# Antibody Fv interface with a DUF2237 protein

The target is a bacterial DUF2237 domain-containing protein. Its site combines helical surfaces with neighbouring loops, offering acidic side chains, leucines and exposed backbone.

Target sequence: MNKESQKNNEHLNVLGQKLEVCSCKPLTGWFRDGYCKYDSNDGGNHSICCIMDDNFLKYSKSQGNDLITPMPMYSFPGLKDGDHWCICLDRWRQALLDGLAPMVILEATNIKVLESVSLEKLKEYQFNKK

Starting antibody Fv: VH: QVQLQQSGPRLVRPSQTLSLTCAISGDSINTVGIWWSWIRQSPSRGLEWLGRTLYRFKWINEYAVSVKSRITVNPDTSRNQFTLQLNSVTPEDTALYYCARRSVSYSYNYFDYWGQGTLVTVSS VL: QSALTQPASVSGSPGQSITISCTGTSSDIGRYDYVTWYQQHPDKAPKVLLYYVNKRPSGVSSRFSGSKSGNTASLTISGLQAEDQADYHCSSYASNDELVFGGGTKLTVL

Folding the sequences together gives this model.
């Protein structure tokens, strides 16, 4: 495989498939390219694609992770109910233990998440299974 | 106030299914921030969390690894109750079974209401 | 076998202070601040005493206090009273985010 093929295959989702876009509006991801890509320099590990809801947003703000307030100097628009966003994995896990984990979009969630959270657990929080 | 009333058989034969019901009064089973749980207690193992059900966008079930292949917890909103089914029981499943409400919020996370307990014996 | 280790029994005299330990690993007690303590009298369901290591629900006596150091959490009961005679259980979350309990401690008030 050449470098271009390996580069295109580096980003897999938790289903073992090509990582899909999480959100372009709002534009999410560590690289602000719409994808929950893993990078070792991302201390927050923004690898899990979640659907925001008011209860999670209020909870996360109360825990010191304000996702509601716009931060224009960081090009962060503030999130609202229904937005998709690549959130910090440890913040999702914290919310899980407190009963307020948001729904997960598996196809847009990086395979690296499986190092910390089982696929079976993620499926219980999966968005809109038929 | 909130009360959890348990019902179900106290004697079950090995290889059969243990079924218990927990009826809720003073609260609604789909109240946000509430996890409806089953916990059992035996002299040899102490307290052992078995599983839970909760409503968050949909009904979400979570089960202990030790019983995951055999357990089902089912909510019943029309009767405001939830059930435990534990398949293929053995004498090691003999225990005092509790249902419990776990309240979770911005500031607390613990079991605040418990059923009265049901001692279930698994014996041939 | 329980995931968290507690002494099987402790005893004390009225007015004394006693401490019950709950020892886990760096993956549970050492990782999380979700330590919860329950009191259980004979033939009754458990009742919460402390959560998030050291927080007391409304109505729980200030004689009950909690702490954590490394992989060990502690419940301290000051001014021991006869009605404190009960079983005491700790809980935390394991590394797989599953709720686990200690083996329980029987407190005898002499």
């Amino acid at each position: 495989m050449n470098k271009e093929s390996q580069k295109n295959n580096e980003h897999l989702n938790v289903l073992g498939q090509k990582l899909e876009v999480c959100s372009c509006k709002p534009l999410t991801g560590w690289f602000r390219d719409g994808y929950c890509k893993y990078d070792s320099n991302d201390g927050g590990n923004h690898s899990i694609c979640c659907i925001m809801d008011d209860n999670f947003l209020k909870y996360s703000k109360s825990q010191g992770n304000d996702l509601i307030t716009p931060m224009p100097m960081y090009s962060f628009p503030g999130l609202k109910d229904g937005d998709h966003w690549c959130i910090c994995l440890d913040r999702w896990r914290q919310a899980l233990l407190d009963g307020l984990a948001p729904m997960v979009i598996l196809e847009a969630t990086n395979i690296k998440v499986l190092e910390s959270v089982s696929l079976e657990k993620l499926k219980e929080y999966q968005f809109n299974k038929k | 106030q909130v009360q959890l009333q348990q019902s179900g058989p106290r004697l079950v034969r090995p290889s059969q299914t243990l079924s218990l019901t927990c009826a809720i009064s003073g609260d609604s089973i789909n109240t946000v921030g509430i996890w409806w749980s089953w916990i059992r207690q035996s002299p040899s193992r102490g307290l052992e969390w078995l599983g839970r059900t909760l409503y968050r966008f949909k009904w979400i079930n979570e089960y202990a690894v030790s019983v995951k292949s055999r357990i089902t917890v089912n909510p019943d909103t029309s009767r405001n109750q939830f059930t435990l089914q534990l398949n293929s029981v053995t004498p090691e499943d003999t225990a005092l079974y509790y249902c419990a409400r776990r309240s979770v919020s911005y500031s607390y996370n613990y079991f605040d209401y418990w059923g009265q307990g049901t001692l279930v014996t698994v014996s041939s | 076998q329980s995931a968290l280790t507690q002494p099987a029994s402790v005893s004390g005299s009225p007015g004394q202070s006693i401490t019950i330990s709950c020892t886990g690993t760096s993956s549970d007690i050492g990782r999380y601040d979700y330590v919860t303590w329950y009191q259980q009298h004979p033939d009754k369901a458990p009742k919460v005493l402390l959560y998030y290591v050291n927080k007391r629900p409304s109505g729980v006596s200030s004689r009950f206090s909690g702490s954590k150091s490394g992989n060990t959490a502690s419940l301290t009961i000051s001014g021991l009273q006869a009605e404190d005679q009960a079983d005491y259980h700790c809980s935390s979350y394991a590394s797989n985010d599953e709720l686990v309990f200690g083996g329980g401690t029987k407190l005898t008030v002499l």

All structures and binding outcomes here are computational predictions, and none has been measured. Numbering runs sequentially along each chain, not by an antibody scheme. Each candidate is compared with the parent sequence, meaning the best design so far.

## CDR-H2 and nearby loops

Heavy-chain R56H with heavy-chain V104I is predicted to hurt binding. In CDR-H2, the arginine forms a salt bridge with target D53 and hydrogen bonds to the backbone of target L100 and A101. The shorter histidine still touches the leucine and hydrogen bonds to the aspartate, but loses the salt bridge and backbone bonds, a plausible cost. In CDR-H3, the isoleucine keeps valine's contact with target D98 but not G99.

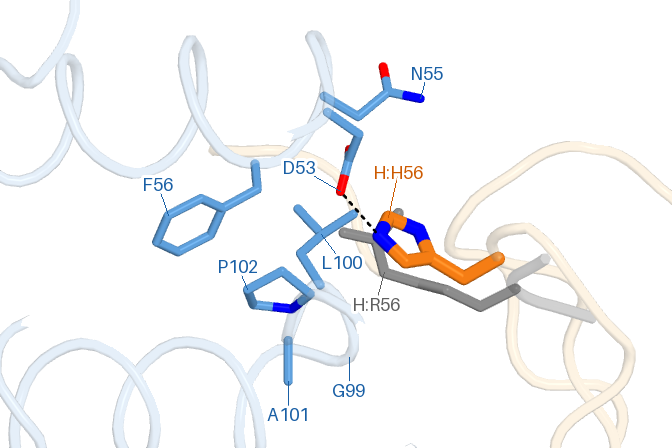
Heavy-chain R56H near target D53, L100 and A101, with the old side chain gray, the new one orange and target residues blue. Here and below, any dashes link polar atoms that lie close in one sampled model; some don't hold up in repeat predictions, and the text doesn't count them.

Put simply, heavy-chain N61D and V104I make the modelled binder stick less tightly. The backbone hydrogen bond from heavy-chain position 61 to target E124 disappears, perhaps because the two acids repel. The isoleucine makes no lasting contact, and heavy-chain W35 and K58 lose their contacts with target G99 and Q126, respectively.

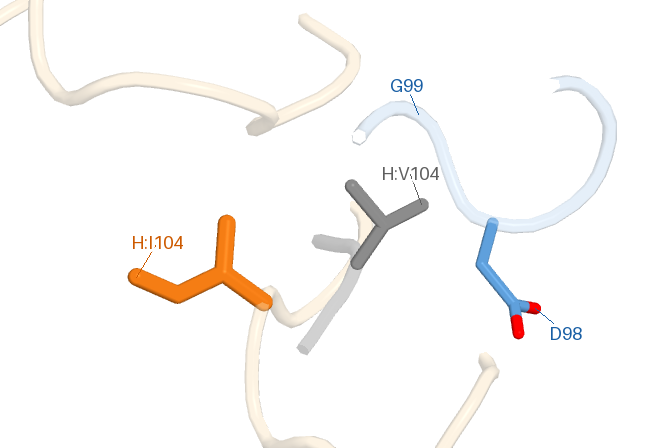
Heavy-chain V104I with target D98 and G99.

The expectation is that heavy-chain R56Y and F57Y leave binding about unchanged. The first tyrosine hydrogen bonds to target D53 and lies against N55, L100 and A101. The second trades contact with target M103 for a hydrogen bond to N55. These contacts may offset the lost salt bridge. The parent sequence stays.

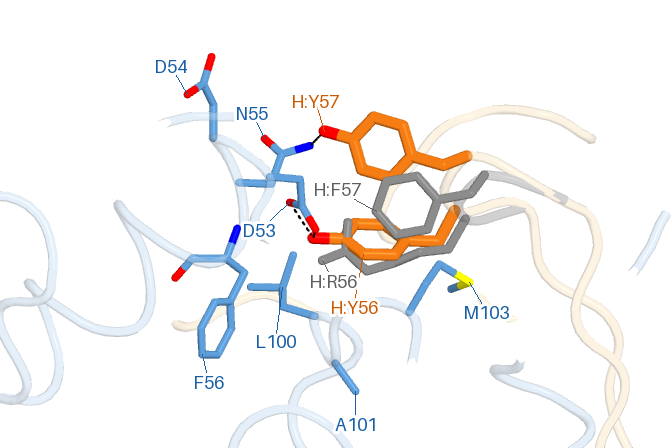
Heavy-chain R56Y and F57Y with target D53, N55, L100 and M103.

## CDR-H1 and CDR-L1

Heavy-chain V32D with light-chain I29V is likely an improvement in predicted binding. The heavy-chain valine only grazes target N55, whereas aspartate hydrogen bonds to it, which may outweigh the like charge of nearby target D53. The light-chain position has no stable target contact either way, though its contribution cannot be separated. Both edits enter the parent sequence.

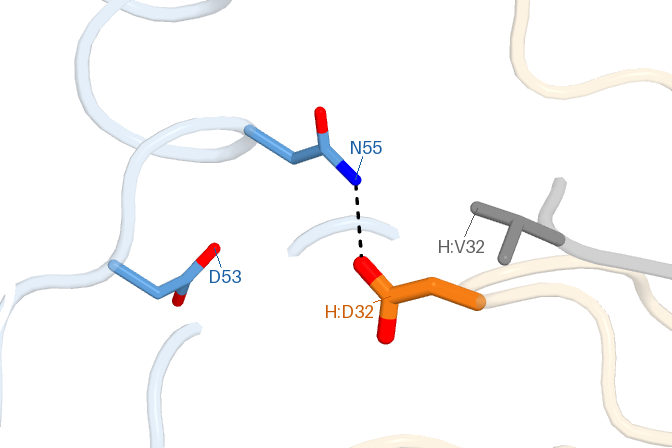
Heavy-chain V32D with target D53 and N55.

## Contacts around target E124 and L97

The heavy-chain F57Y and K58S change is predicted to hurt binding. The tyrosine adds contacts with target I51, M103 and the M52 backbone. Serine, however, gives up lysine's packing against target Y125 and its hydrogen bonds to the E124 and Q126 backbone. The lost reach seems to outweigh the gains.

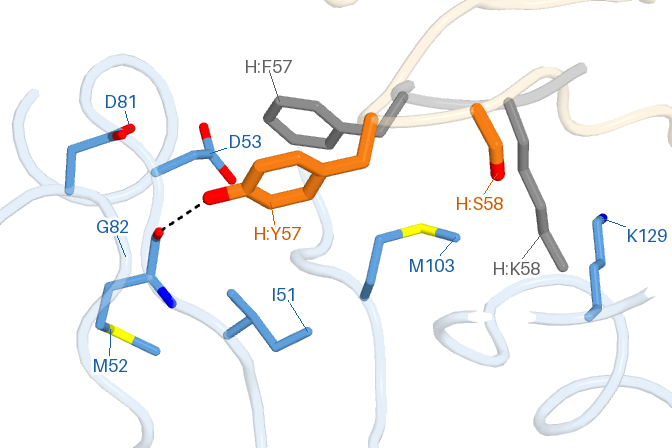
Heavy-chain F57Y and K58S with target I51, M52, D53 and M103.

Heavy-chain K58V and light-chain Y93L make the binder stick far less tightly in the prediction. Valine loses the same lysine contacts. In CDR-L3, leucine still rests against target L97 but lacks tyrosine's hydroxyl to bond with its backbone. Heavy-chain R52 and Y106 also lose contacts, so the cost appears widely spread.

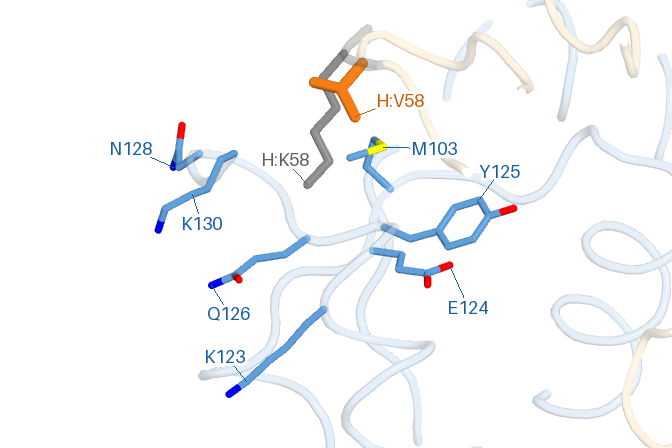
Heavy-chain K58V with target E124, Y125 and Q126.

Light-chain Y34N and Y93K are expected to weaken binding. The asparagine, in CDR-L1, keeps a hydrogen bond to target D98, and the lysine keeps one to the target L97 backbone. Both rings' packing against L97 is gone, along with a bond to the target Q94 backbone and several heavy-chain contacts. This suggests that the exposed leucine needs nonpolar cover as well as polar partners.

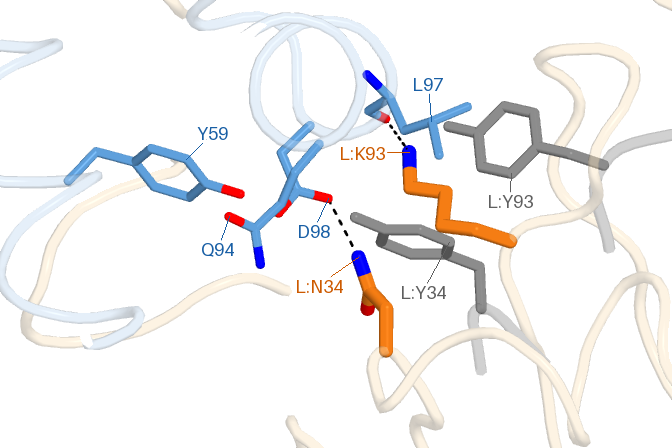
Light-chain Y34N and Y93K with target Q94, L97 and D98.

## Contacts around target D53 and L100

Heavy-chain G33A with Y106N is likely a wash for predicted binding. In CDR-H3, asparagine loses the tyrosine's packing against target K58, Y59 and L100 and its bonds to N55 and Q63. The CDR-H1 alanine now touches target L100, and heavy-chain V104 meets target D98, possibly compensating. Neither edit is kept.

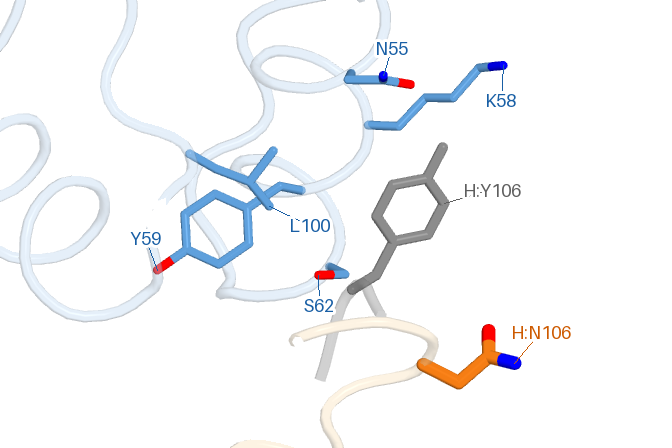
Heavy-chain Y106N with target N55, K58, Y59 and L100.

Heavy-chain R56H with light-chain Y93F is predicted to hurt binding badly. Histidine retains contact with target L100 and A101 but loses the D53 salt bridge. Phenylalanine covers target L97 without bonding to its backbone. Losing polar anchors on both chains may explain the large drop, although other heavy-chain contacts also shift.

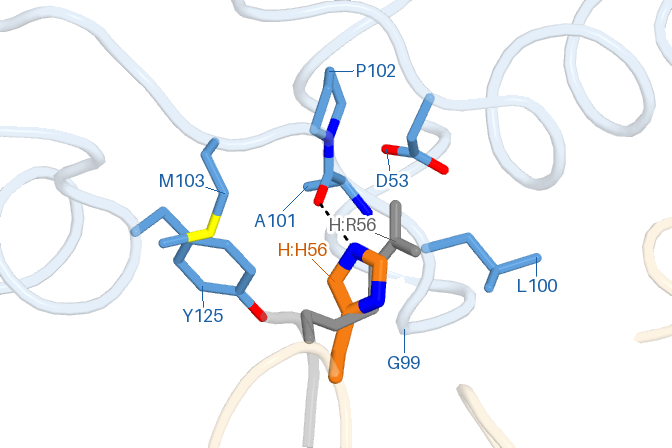
Heavy-chain R56H with target D53, L100 and A101.

In short, heavy-chain R56V and light-chain Y52R leave the modelled binder sticking far less tightly. No reliable bound arrangement emerges, so the new contacts are unknown. Valine cannot reproduce arginine's polar bonds, and the CDR-L2 edit replaces a hydrogen-bond partner of target D98. Either could contribute.

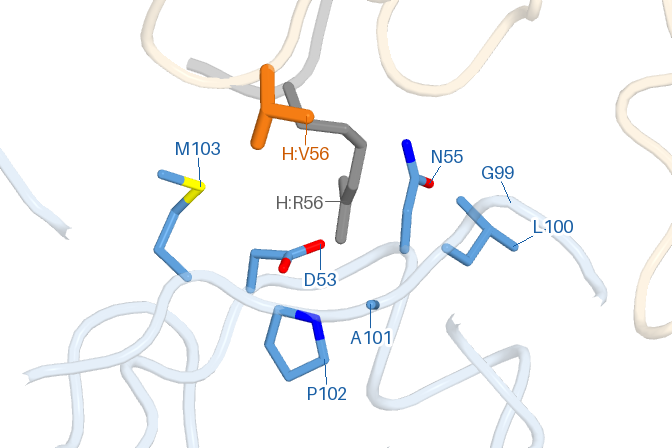
Heavy-chain R56V, overlaid on the parent sequence's pose, with target D53, L100 and A101.

The prediction is that heavy-chain R56Y and Y106D greatly weaken binding. The new tyrosine again replaces the salt bridge to target D53 with a hydrogen bond and broad packing. The aspartate holds none of the CDR-H3 ring's contacts, and light-chain Y93 loses its bond to target L97. Since an earlier candidate tolerates losing that ring, the added charge or the combination may be responsible.

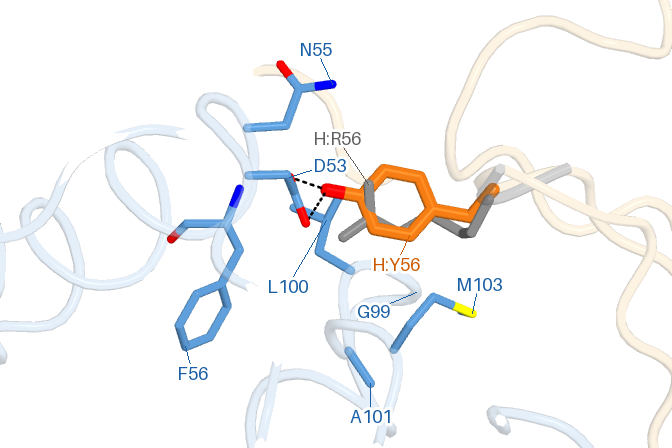
Heavy-chain R56Y with target D53, N55, L100 and A101.

## CDR-H3 and CDR-L3

Heavy-chain Y108E with light-chain A94E is a likely improvement in computed binding. Neither position touches the target consistently, before or after, and heavy-chain contacts from R52 to target Y125 and from I60 to target E124 are lost. The contacts do not explain the gain. Both edits join the parent sequence.

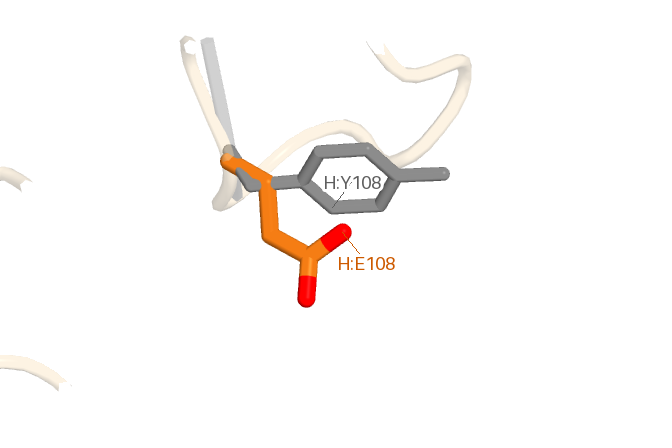
Heavy-chain Y108E, with no target residue near enough to draw.

## The edge at target Y125

The heavy-chain I34A and I60R change is predicted to help binding. In CDR-H2, arginine preserves isoleucine's packing against target Y125 and adds a hydrogen bond to the E124 backbone, while heavy-chain K58 releases its backbone bonds. A long side chain with a donor tip can serve both roles. The CDR-H1 alanine, like the residue it replaces, has no persistent target contact but could act indirectly. Both edits are carried forward.

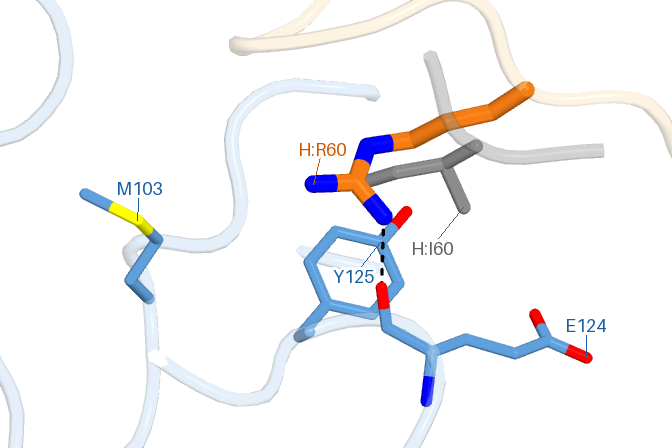
Heavy-chain I60R with target M103, E124 and Y125.

Put simply, heavy-chain R60I and S105T loosen the predicted grip. Isoleucine keeps the packing against target Y125 but loses the E124 backbone bond. Neither serine nor threonine engages the target from CDR-H3, yet neighbouring heavy-chain Y106 loses its bond to target S62, and light-chain Y52 its bond to target Q63.

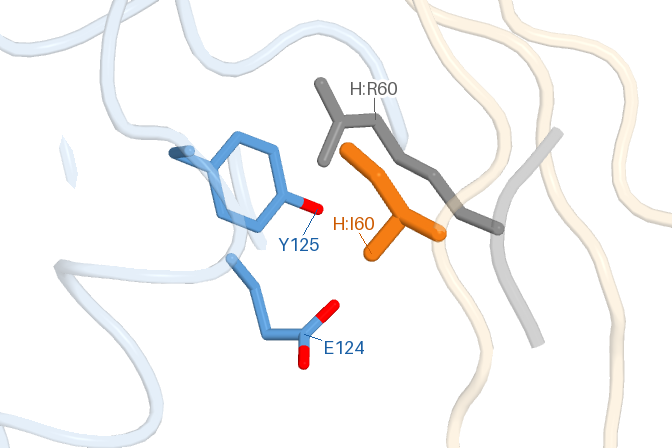
Heavy-chain R60I with target E124 and Y125.

Heavy-chain R60I and F111G are expected to leave binding about the same. Arginine's bond to target E124 is lost again, but heavy-chain K58 takes it over, which may soften the reversal. The edited CDR-H3 position stays out of contact. Elsewhere, heavy-chain R102 releases target L97 and D98, while heavy-chain W35 and L54 gain contacts nearby. The parent sequence is retained.

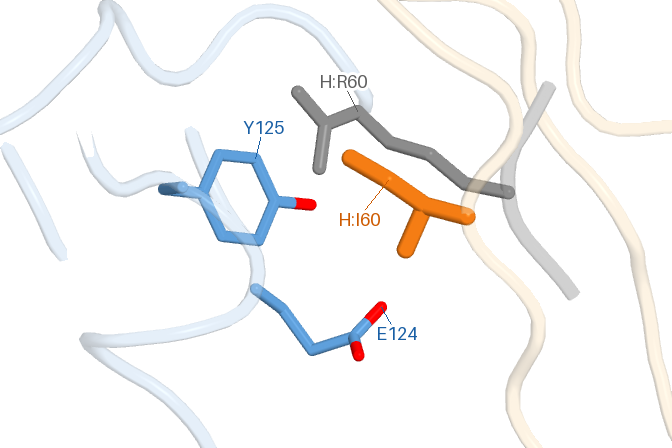
Heavy-chain R60I beside target E124 and Y125.

## Contacts along target L97 to A101

Light-chain Y52K with Y93F is likely a wash in the modelled complex. Lysine keeps the hydrogen bond to target Q63 and forms a salt bridge with D98. That pairing may balance the bond to the target L97 backbone that phenylalanine cannot make. Neither edit is adopted.

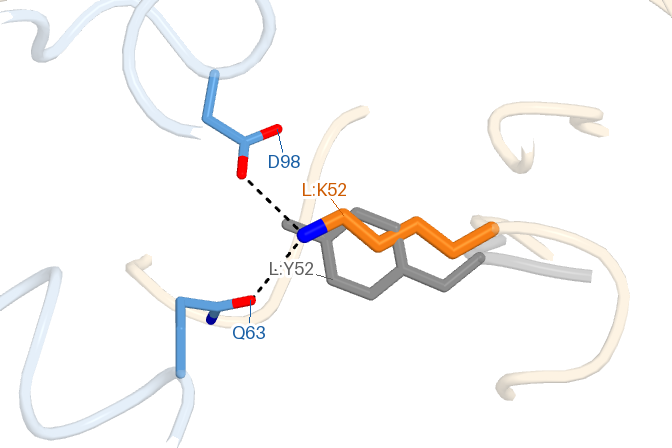
Light-chain Y52K with target Q63 and D98.

The heavy-chain G33T and R56Y change is predicted to hurt binding severely. The complex cannot be modelled with confidence, so contacts offer no explanation. The original glycine lies at the fringe of target G99 and L100, and the arginine also meets L100. Since tyrosine is tolerated in one earlier pairing, crowding by the branched threonine is a possibility.

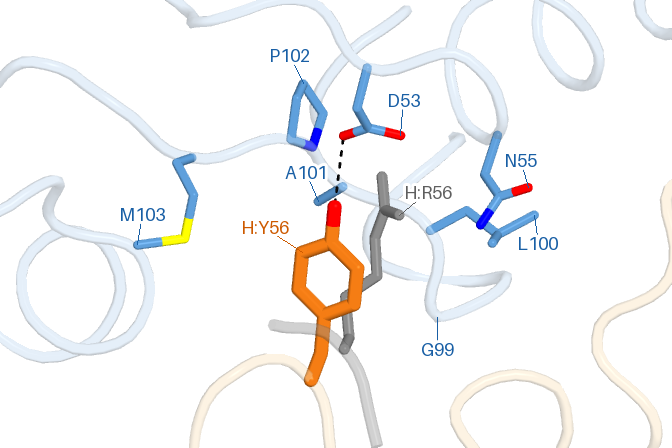
Heavy-chain R56Y with target D53, G99 and L100.

## The whole interface

The best design carries heavy-chain V32D, I34A, I60R and Y108E, plus light-chain I29V and A94E. It is predicted to bind far better than the starting Fv, with a confidently modelled interface.

Final sequence: VH: QVQLQQSGPRLVRPSQTLSLTCAISGDSINTDGAWWSWIRQSPSRGLEWLGRTLYRFKWRNEYAVSVKSRITVNPDTSRNQFTLQLNSVTPEDTALYYCARRSVSYSENYFDYWGQGTLVTVSS VL: QSALTQPASVSGSPGQSITISCTGTSSDVGRYDYVTWYQQHPDKAPKVLLYYVNKRPSGVSSRFSGSKSGNTASLTISGLQAEDQADYHCSSYESNDELVFGGGTKLTVL

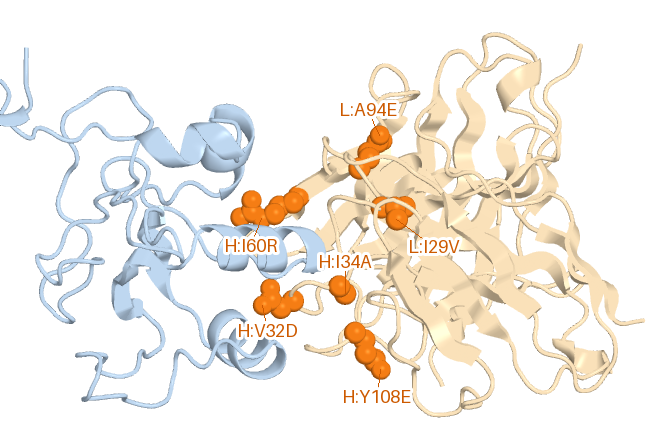
The final complex, with the target pale blue, the binder pale orange and side chains that differ from the start as orange spheres.

The predictions favor arginine at heavy-chain position 56, pairing with target D53 and bonding to the L100 and A101 backbone. Tyrosine there holds up only alongside heavy-chain F57Y. They also favor aromatic cover for target L97 from light-chain Y34 and Y93, and hydrogen-bond donors for target D98, such as light-chain Y52 and heavy-chain N109. Heavy-chain Y106 supplies a ring against target K58, Y59 and L100.

Predicted gains accompany a hydrogen-bond acceptor at heavy-chain position 32, a long donor at heavy-chain position 60, and glutamates outside direct contact at heavy-chain position 108 and light-chain position 94. Each arrives with a second edit, so none earns sole credit.

With the same caveat, the predictions argue against histidine or valine at heavy-chain position 56, short side chains at 58, aspartate at 61 or 106, isoleucine at 104 and threonine at 33. On the light chain, they argue against removing the rings that cover target L97.